# Nanobody variants against a helix and strand surface of acylphosphatase

The binder covers a surface of Chlamydiota acylphosphatase where a helix lies beside a strand, presenting hydrophobic side chains bordered by polar and charged ones. All structures and binding effects here are computed, and only experiments could confirm them.

Target: MKEIIQLHAVFKGNVQGVFFRQHIKEYAEKLNVKGYVKNLKNGSVEMIAISDKQTLQTLLDQIIKKPGQGSISNIEKNYSKQNLKKFENFEILY

Starting nanobody: EVQLVESGGGLVQPGGSLRLSCAASGFLFNLYYLSWVRQAPGKGLEWIGRISDDGSTNYNPSLKSLVTISRDNSKNTLYLQMNSLRAEDTATYYCARPRTLDTENLPGLGTLAYWGQGTTVTVSS

A model of the two together, with the target as the first chain:
Amino acid sequence: MKEIIQLHAVFKGNVQGVFFRQHIKEYAEKLNVKGYVKNLKNGSVEMIAISDKQTLQTLLDQIIKKPGQGSISNIEKNYSKQNLKKFENFEILY
Amino acid sequence: EVQLVESGGGLVQPGGSLRLSCAASGFLFNLYYLSWVRQAPGKGLEWIGRISDDGSTNYNPSLKSLVTISRDNSKNTLYLQMNSLRAEDTATYYCARPRTLDTENLPGLGTLAYWGQGTTVTVSS
Repeated sequence: MKEIIQLHAVFKGNVQGVFFRQHIKEYAEKLNVKGYVKNLKNGSVEMIAISDKQTLQTLLDQIIKKPGQGSISNIEKNYSKQNLKKFENFEILY
Repeated sequence: EVQLVESGGGLVQPGGSLRLSCAASGFLFNLYYLSWVRQAPGKGLEWIGRISDDGSTNYNPSLKSLVTISRDNSKNTLYLQMNSLRAEDTATYYCARPRTLDTENLPGLGTLAYWGQGTTVTVSS
């Protein structure tokens, strides 16, 4: 049985105003990953994603290989095993 | 473009120590497992070990007492520290990256897709 964990990722680069959050949502939905993406005031995009680690790595792999019209210069990430929030779906938050 | 460039090789006396570096570019370094591999003259490739994205390491059991792998994500650099070097450690040393972010990478060479040019270490009196 695969352990469910949280990925907290912050995407840096040309990631706002280029449909980046919509691309992430589409990848997450295809992988049945729950969580959210949100624009941050500093120009980056925050993601919270809940699944097993292999699925979360596949999600990141898809995002970095095909970021759409944007470009990613850096990703800050952290995996957590405790105090996981529950989400019913994957949403864009404003 | 993915690039890996090893440096720090050279001539060292038996019993000596050496630190090799691998400068990486063209990819998001902090996301990937990274490996060191060596090839002694006339021999096949020998996997030395790997370091995960979170810094945990896994080593070839026969080399575990001789090597330490570390990484500095702020400098996009992978390191191999070698101690108590012997003549049999004479080899070309490579850093390598897998194709994907897969955490189920097993010890060994099968998933490594991008390789540096290598740096040569010669252990001789």

Numbering is sequential along each chain, not an antibody scheme. Initially, the binder's CDR1 loop places Leu28 against target Ile64 and Ile75, and Leu31 against Ile64 and Lys77, while its Asn30 hydrogen-bonds to the Ile75 backbone. Asp53 in CDR2 forms a salt bridge with target Lys77, and Leu101 in CDR3 rests on the helix.

Each step mutates the binder and is compared with the baseline, the best design so far.

## 1. Asp102 to Asn

Mutating Asp102 to Asn in CDR3 strengthens the modelled interaction and sets a new baseline. Aspartate only brushes target Gln54 and Gln57. Asparagine lies against Gln54 and hydrogen-bonds to Thr58, and binder residues 101 and 102 gain backbone hydrogen bonds to target Asp61. Removing a negative charge near Asp61 may be the main benefit.

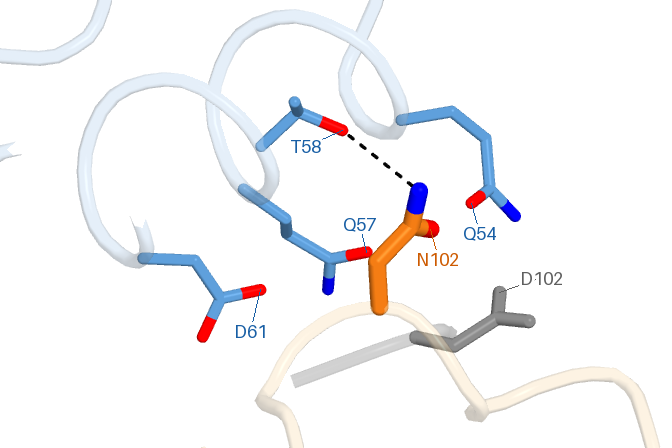
Asp102 to Asn, with the old side chain gray, the new orange, and target Gln54, Gln57, Thr58 and Asp61 blue. These views use one predicted model apiece and draw its polar contacts as dashes; the text follows the consensus of the predictions, so the two can differ.

## 2. Leu28 to Phe

Leu28 to Phe in CDR1 comes out ahead in the prediction and is kept. The ring retains target Ile64 and Ile75 and also reaches Ile72, Ser73 and Asn74, probably burying more of the surface between helix and strand.

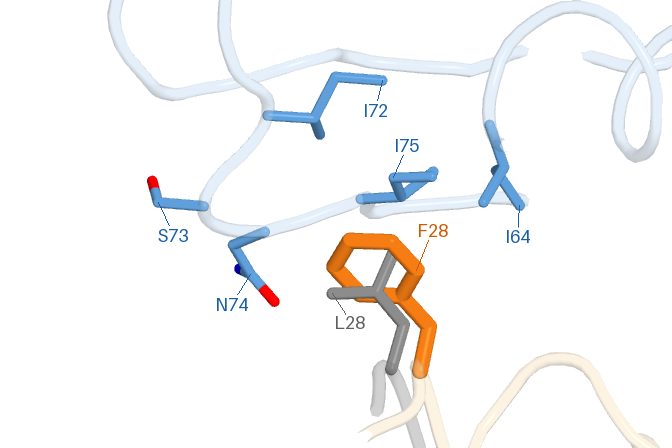
Leu28 to Phe beside target Ile64 and Ile72 through Ile75.

## 3. Leu31 to Tyr

Leu31 to Tyr in CDR1 is predicted to be very harmful. Leucine sits against target Lys77, whereas the variant cannot be placed reliably. The bulky ring may not fit there.

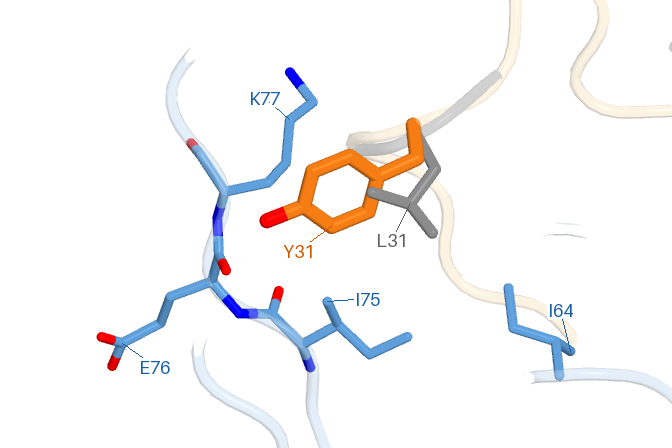
Leu31 to Tyr, overlaid on the earlier pose, near target Ile64, Ile75 and Lys77.

## 4. Thr100 to Ile and Asn102 to Ser

Together, Thr100 to Ile and Asn102 to Ser leave the prediction about level, so the baseline stays. Isoleucine makes fuller contact with target Asp61, while serine loses the hydrogen bonds to Thr58 and Asp61. These CDR3 mutations may offset each other, or both may matter little.

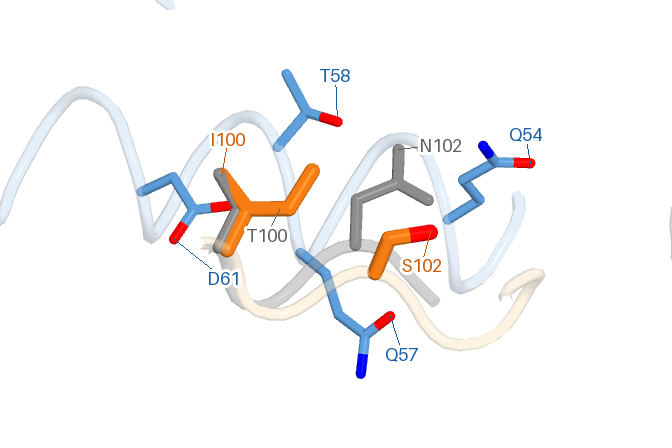
Thr100 to Ile and Asn102 to Ser near target Gln54, Gln57, Thr58 and Asp61.

## 5. Asp54 to Glu and Glu104 to Thr

With Asp54 to Glu in CDR2 and Glu104 to Thr in CDR3, the modelled interaction gets stronger, and both carry forward. Binder Asp54 has no steady partner, but the longer glutamate forms a salt bridge with target Lys53 and meets Tyr79. Position 104 touches target Gln54 either way. The added reach is a plausible cause, though neither mutation is tested alone.

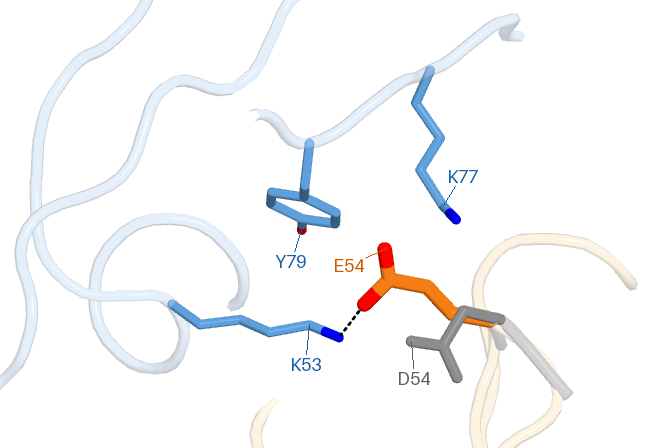
Asp54 to Glu with target Lys53, Lys77 and Tyr79.

## 6. Tyr33 to Trp

Tyr33 to Trp in CDR1 comes out behind in the prediction. Tyrosine grazes target Lys53 and Gln57, and tryptophan grazes only Gln57. Such faint contacts do not explain the loss.

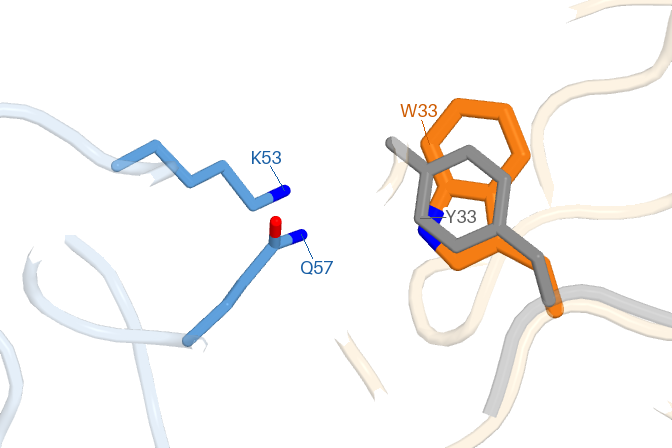
Tyr33 to Trp near target Lys53 and Gln57.

## 7. Phe28 to Leu

Returning Phe28 to Leu weakens the modelled interaction. Target Ile64 and Ile75 stay covered, but the contacts with Ile72, Ser73 and Asn74 disappear, mirroring step 2.

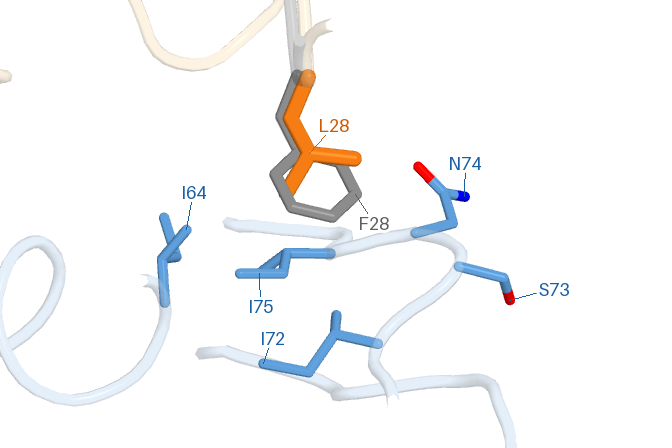
Phe28 to Leu beside target Ile64 and Ile72 through Ile75.

## 8. Phe28 to Val

Phe28 to Val falls far behind in the prediction. Of the patch under the ring, valine reaches only target Ile75. The order of phenylalanine, leucine and valine suggests that this site rewards broad hydrophobic coverage.

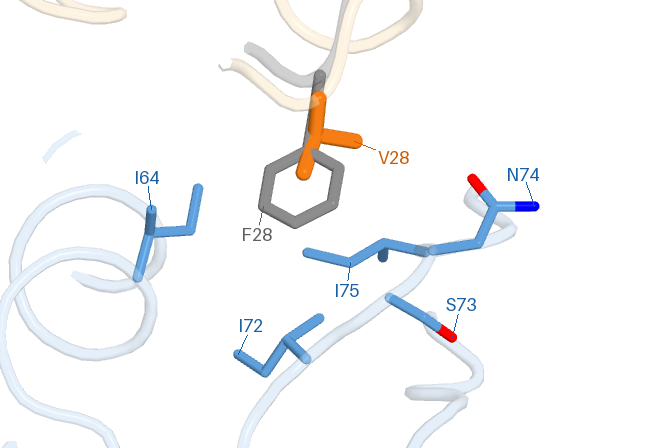
Phe28 to Val beside target Ile64 and Ile72 through Ile75.

## 9. Leu101 to Gln

Changing Leu101 to Gln in CDR3 makes the modelled interaction much weaker. Leucine nestles against target Gln57, Leu60 and Asp61, while the variant's placement is uncertain. A polar amide probably suits the nonpolar surface around Leu60 poorly.

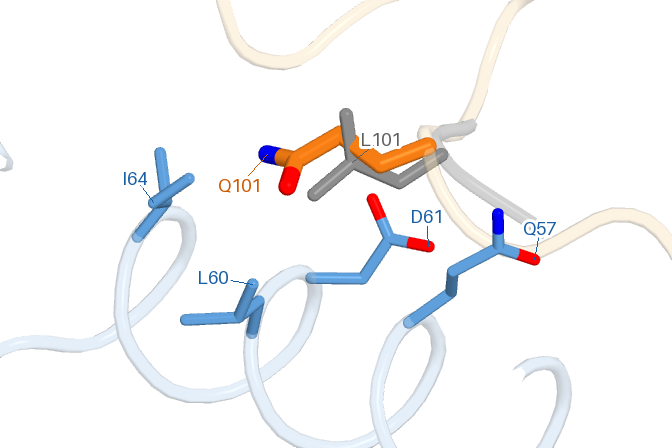
Leu101 to Gln, overlaid on the earlier pose, near target Gln57, Leu60, Asp61 and Ile64.

## 10. Tyr33 to Arg and Leu101 to Pro

Combining Tyr33 to Arg with Leu101 to Pro is predicted to be very harmful. Arginine only skims target Gln57. Proline still touches Asp61 but loses Gln57, Leu60 and the backbone hydrogen bond, consistent with its lack of an amide hydrogen. Elsewhere, binder Phe28 loses target Ser73, although Asn30 gains a backbone hydrogen bond to target Lys77 and Asn102 meets target Gln57. Proline is a likely contributor, but its effect is not isolated.

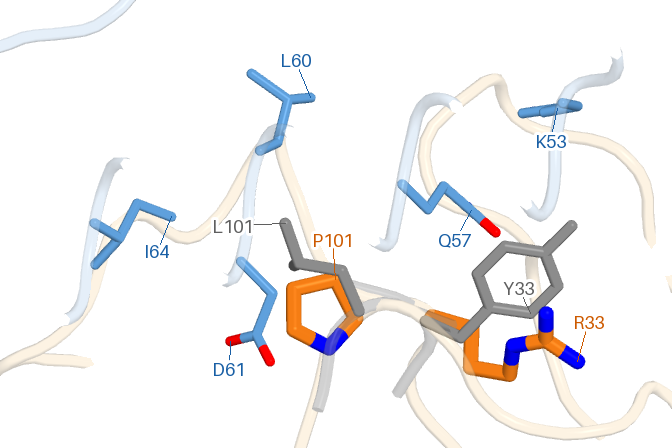
Tyr33 to Arg and Leu101 to Pro near target Lys53, Gln57, Leu60 and Asp61.

## 11. Leu31 to Phe

Leu31 to Phe greatly weakens the modelled interaction. Baseline leucine contacts target Ile75 and Lys77, and no dependable arrangement emerges for the variant. Phenylalanine lacks tyrosine's hydroxyl yet fares similarly, which points to the ring's bulk or shape.

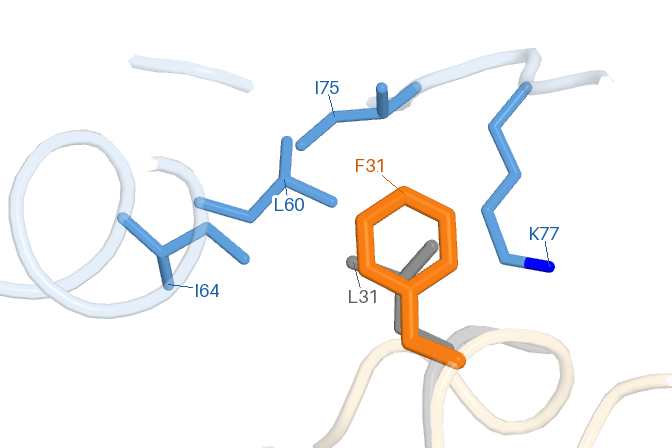
Leu31 to Phe with target Leu60, Ile64, Ile75 and Lys77.

## 12. Asn30 to His and Thr104 to Glu

The pairing of Asn30 to His and Thr104 to Glu comes out behind in the prediction. Histidine keeps the hydrogen bond to the target Ile75 backbone, and glutamate keeps target Gln54 while adding a salt bridge to Lys2. However, binder Asp53 and Glu54 lose their packing against target Lys77 and Tyr79, respectively. Those losses may outweigh the new bridge, but neither mutation can be singled out.

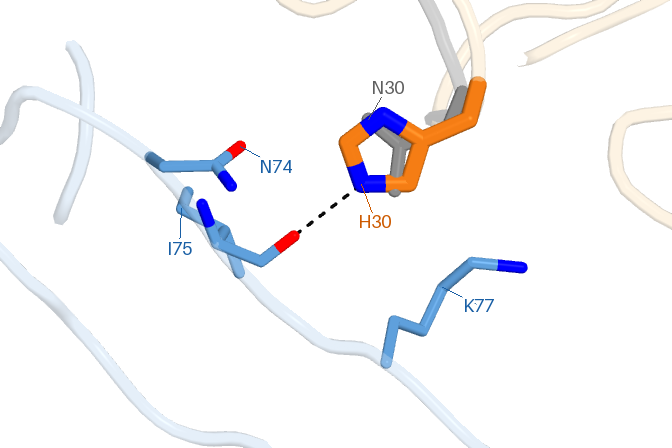
Asn30 to His beside target Asn74, Ile75 and Lys77.

## 13. Leu31 to Met

Leu31 to Met is predicted to be harmful. Methionine retains target Ile75 and Lys77 and adds Leu60, while binder Glu54 loses target Tyr79. The longer, more flexible chain may cost more to immobilize or may shift the neighboring loop.

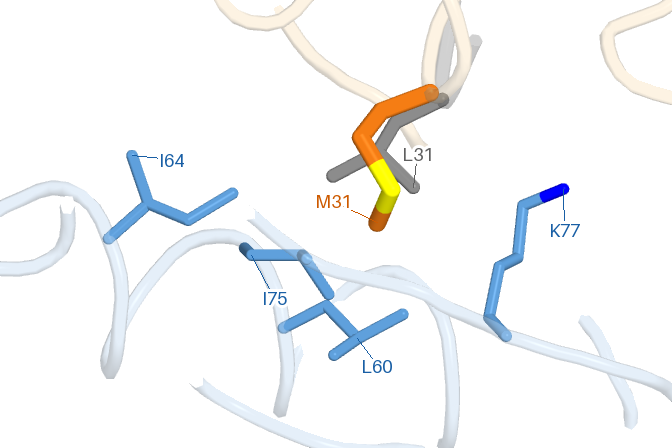
Leu31 to Met with target Leu60, Ile64, Ile75 and Lys77.

## 14. Asn30 to Ser

With Asn30 to Ser, the modelled interaction gets weaker. The hydrogen bond to the target Ile75 backbone gives way to glancing contacts with Ile75 and Lys77, and binder Phe28 loses target Ser73. Serine is probably too short to bond to the strand.

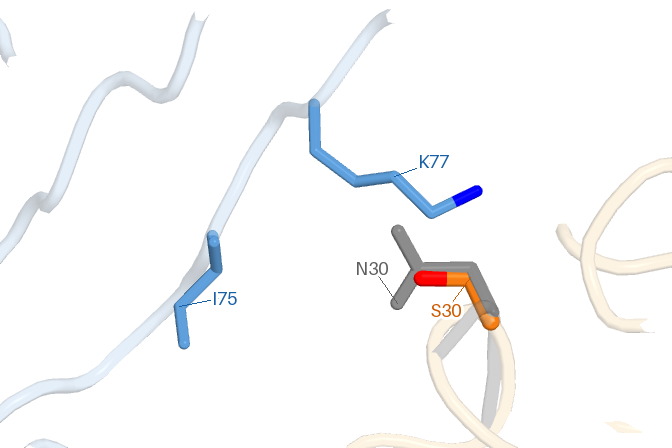
Asn30 to Ser beside target Ile75 and Lys77.

## 15. Asn102 to Leu

Asn102 to Leu is predicted to be harmless but no improvement, so asparagine stays. Hydrogen bonds to target Gln54, Thr58 and Asp61 vanish, and leucine only grazes the helix. Binder Tyr32 and Leu101 gain contact with target Ile64, while Phe28 loses target Ser73. The new packing may compensate, or being uncharged may matter more here than hydrogen bonding.

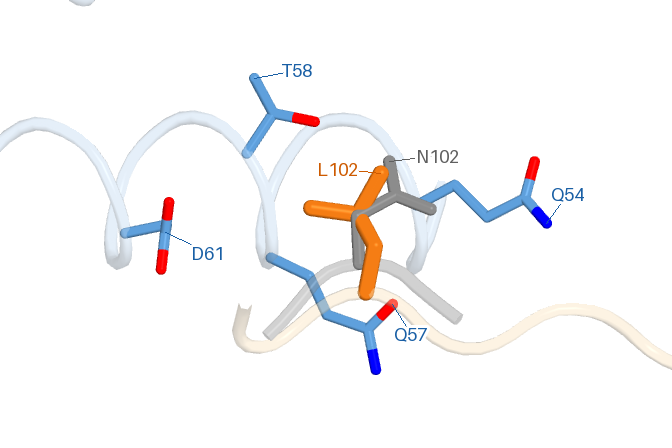
Asn102 to Leu near target Gln54, Gln57, Thr58 and Asp61.

## 16. Tyr32 to Lys

Tyr32 to Lys in CDR1 comes out far behind in the prediction. Both residues make only marginal contact with target Asp61, leaving the result unexplained. Tyrosine might help support the binder's loops.

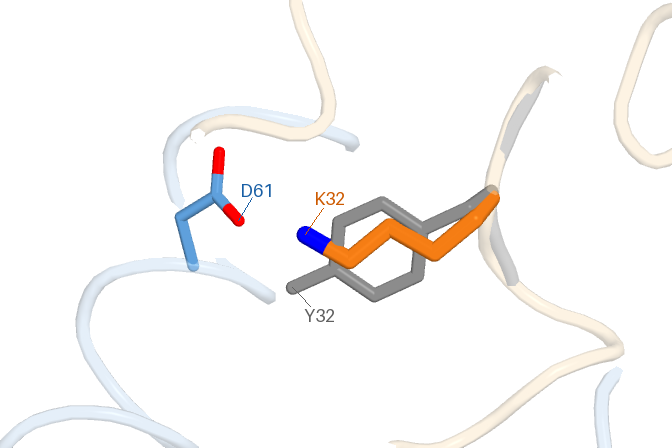
Tyr32 to Lys near target Asp61.

## 17. Phe28 to Leu and Leu31 to Asp

Phe28 to Leu together with Leu31 to Asp makes the modelled interaction much weaker. The baseline pair covers target Ile64, Ile72 through Ile75, and Lys77, whereas the variant has no trustworthy placement. Leu28 alone costs less in step 7, suggesting a further penalty for putting a charge beside target Ile75.

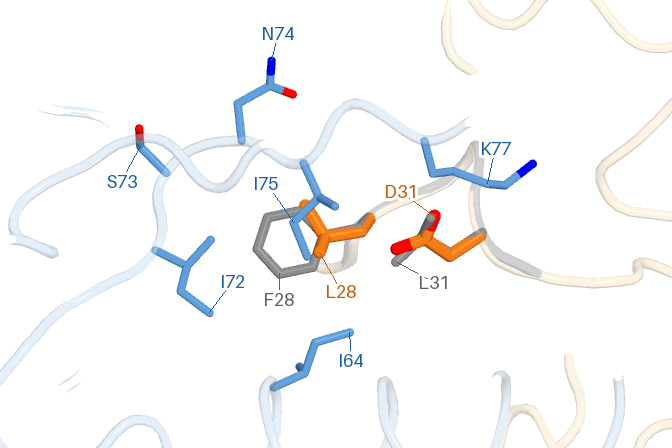
Phe28 to Leu and Leu31 to Asp, overlaid on the earlier pose, near target Ile64, Ile72 through Ile75, and Lys77.

## The resulting design and the target's preferences

The best design is the baseline from step 5, carrying Leu28 to Phe, Asp54 to Glu, Asp102 to Asn and Glu104 to Thr. It comes out far ahead of the start in the prediction, with moderate confidence in its interface.

Final nanobody: EVQLVESGGGLVQPGGSLRLSCAASGFFFNLYYLSWVRQAPGKGLEWIGRISDEGSTNYNPSLKSLVTISRDNSKNTLYLQMNSLRAEDTATYYCARPRTLNTTNLPGLGTLAYWGQGTTVTVSS

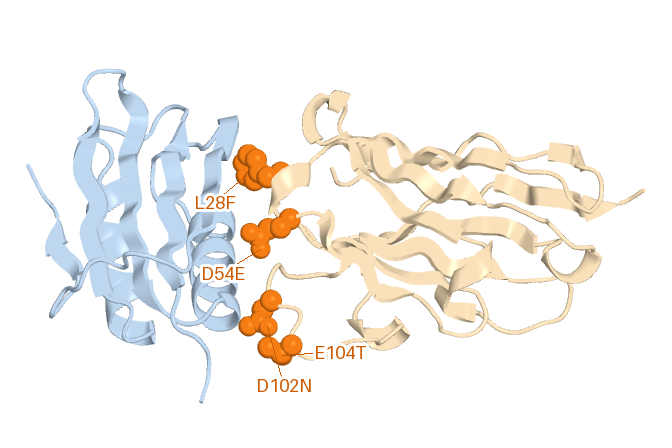
The final complex, with the target pale blue, the binder pale orange, and side chains that differ from the start as orange spheres.

The predictions favor a hydrophobic center on the binder: a broad aromatic side chain at 28 over target Ile64 and Ile72 through Ile75, leucine at 31 against the strand, and leucine at 101 against the helix. Around it, they favor Asn30 bonding to the strand backbone and an uncharged residue at 102. Binder Asp53 and Glu54 complement the patch around target Lys53 and Lys77, although Asp53 is never varied and Glu54 is introduced only together with Thr104.

They disfavor smaller side chains at 28 or 30, aromatic rings, methionine and probably aspartate at 31, and glutamine and probably proline at 101. They also favor retaining binder Tyr32 and Tyr33, even though these scarcely meet the target.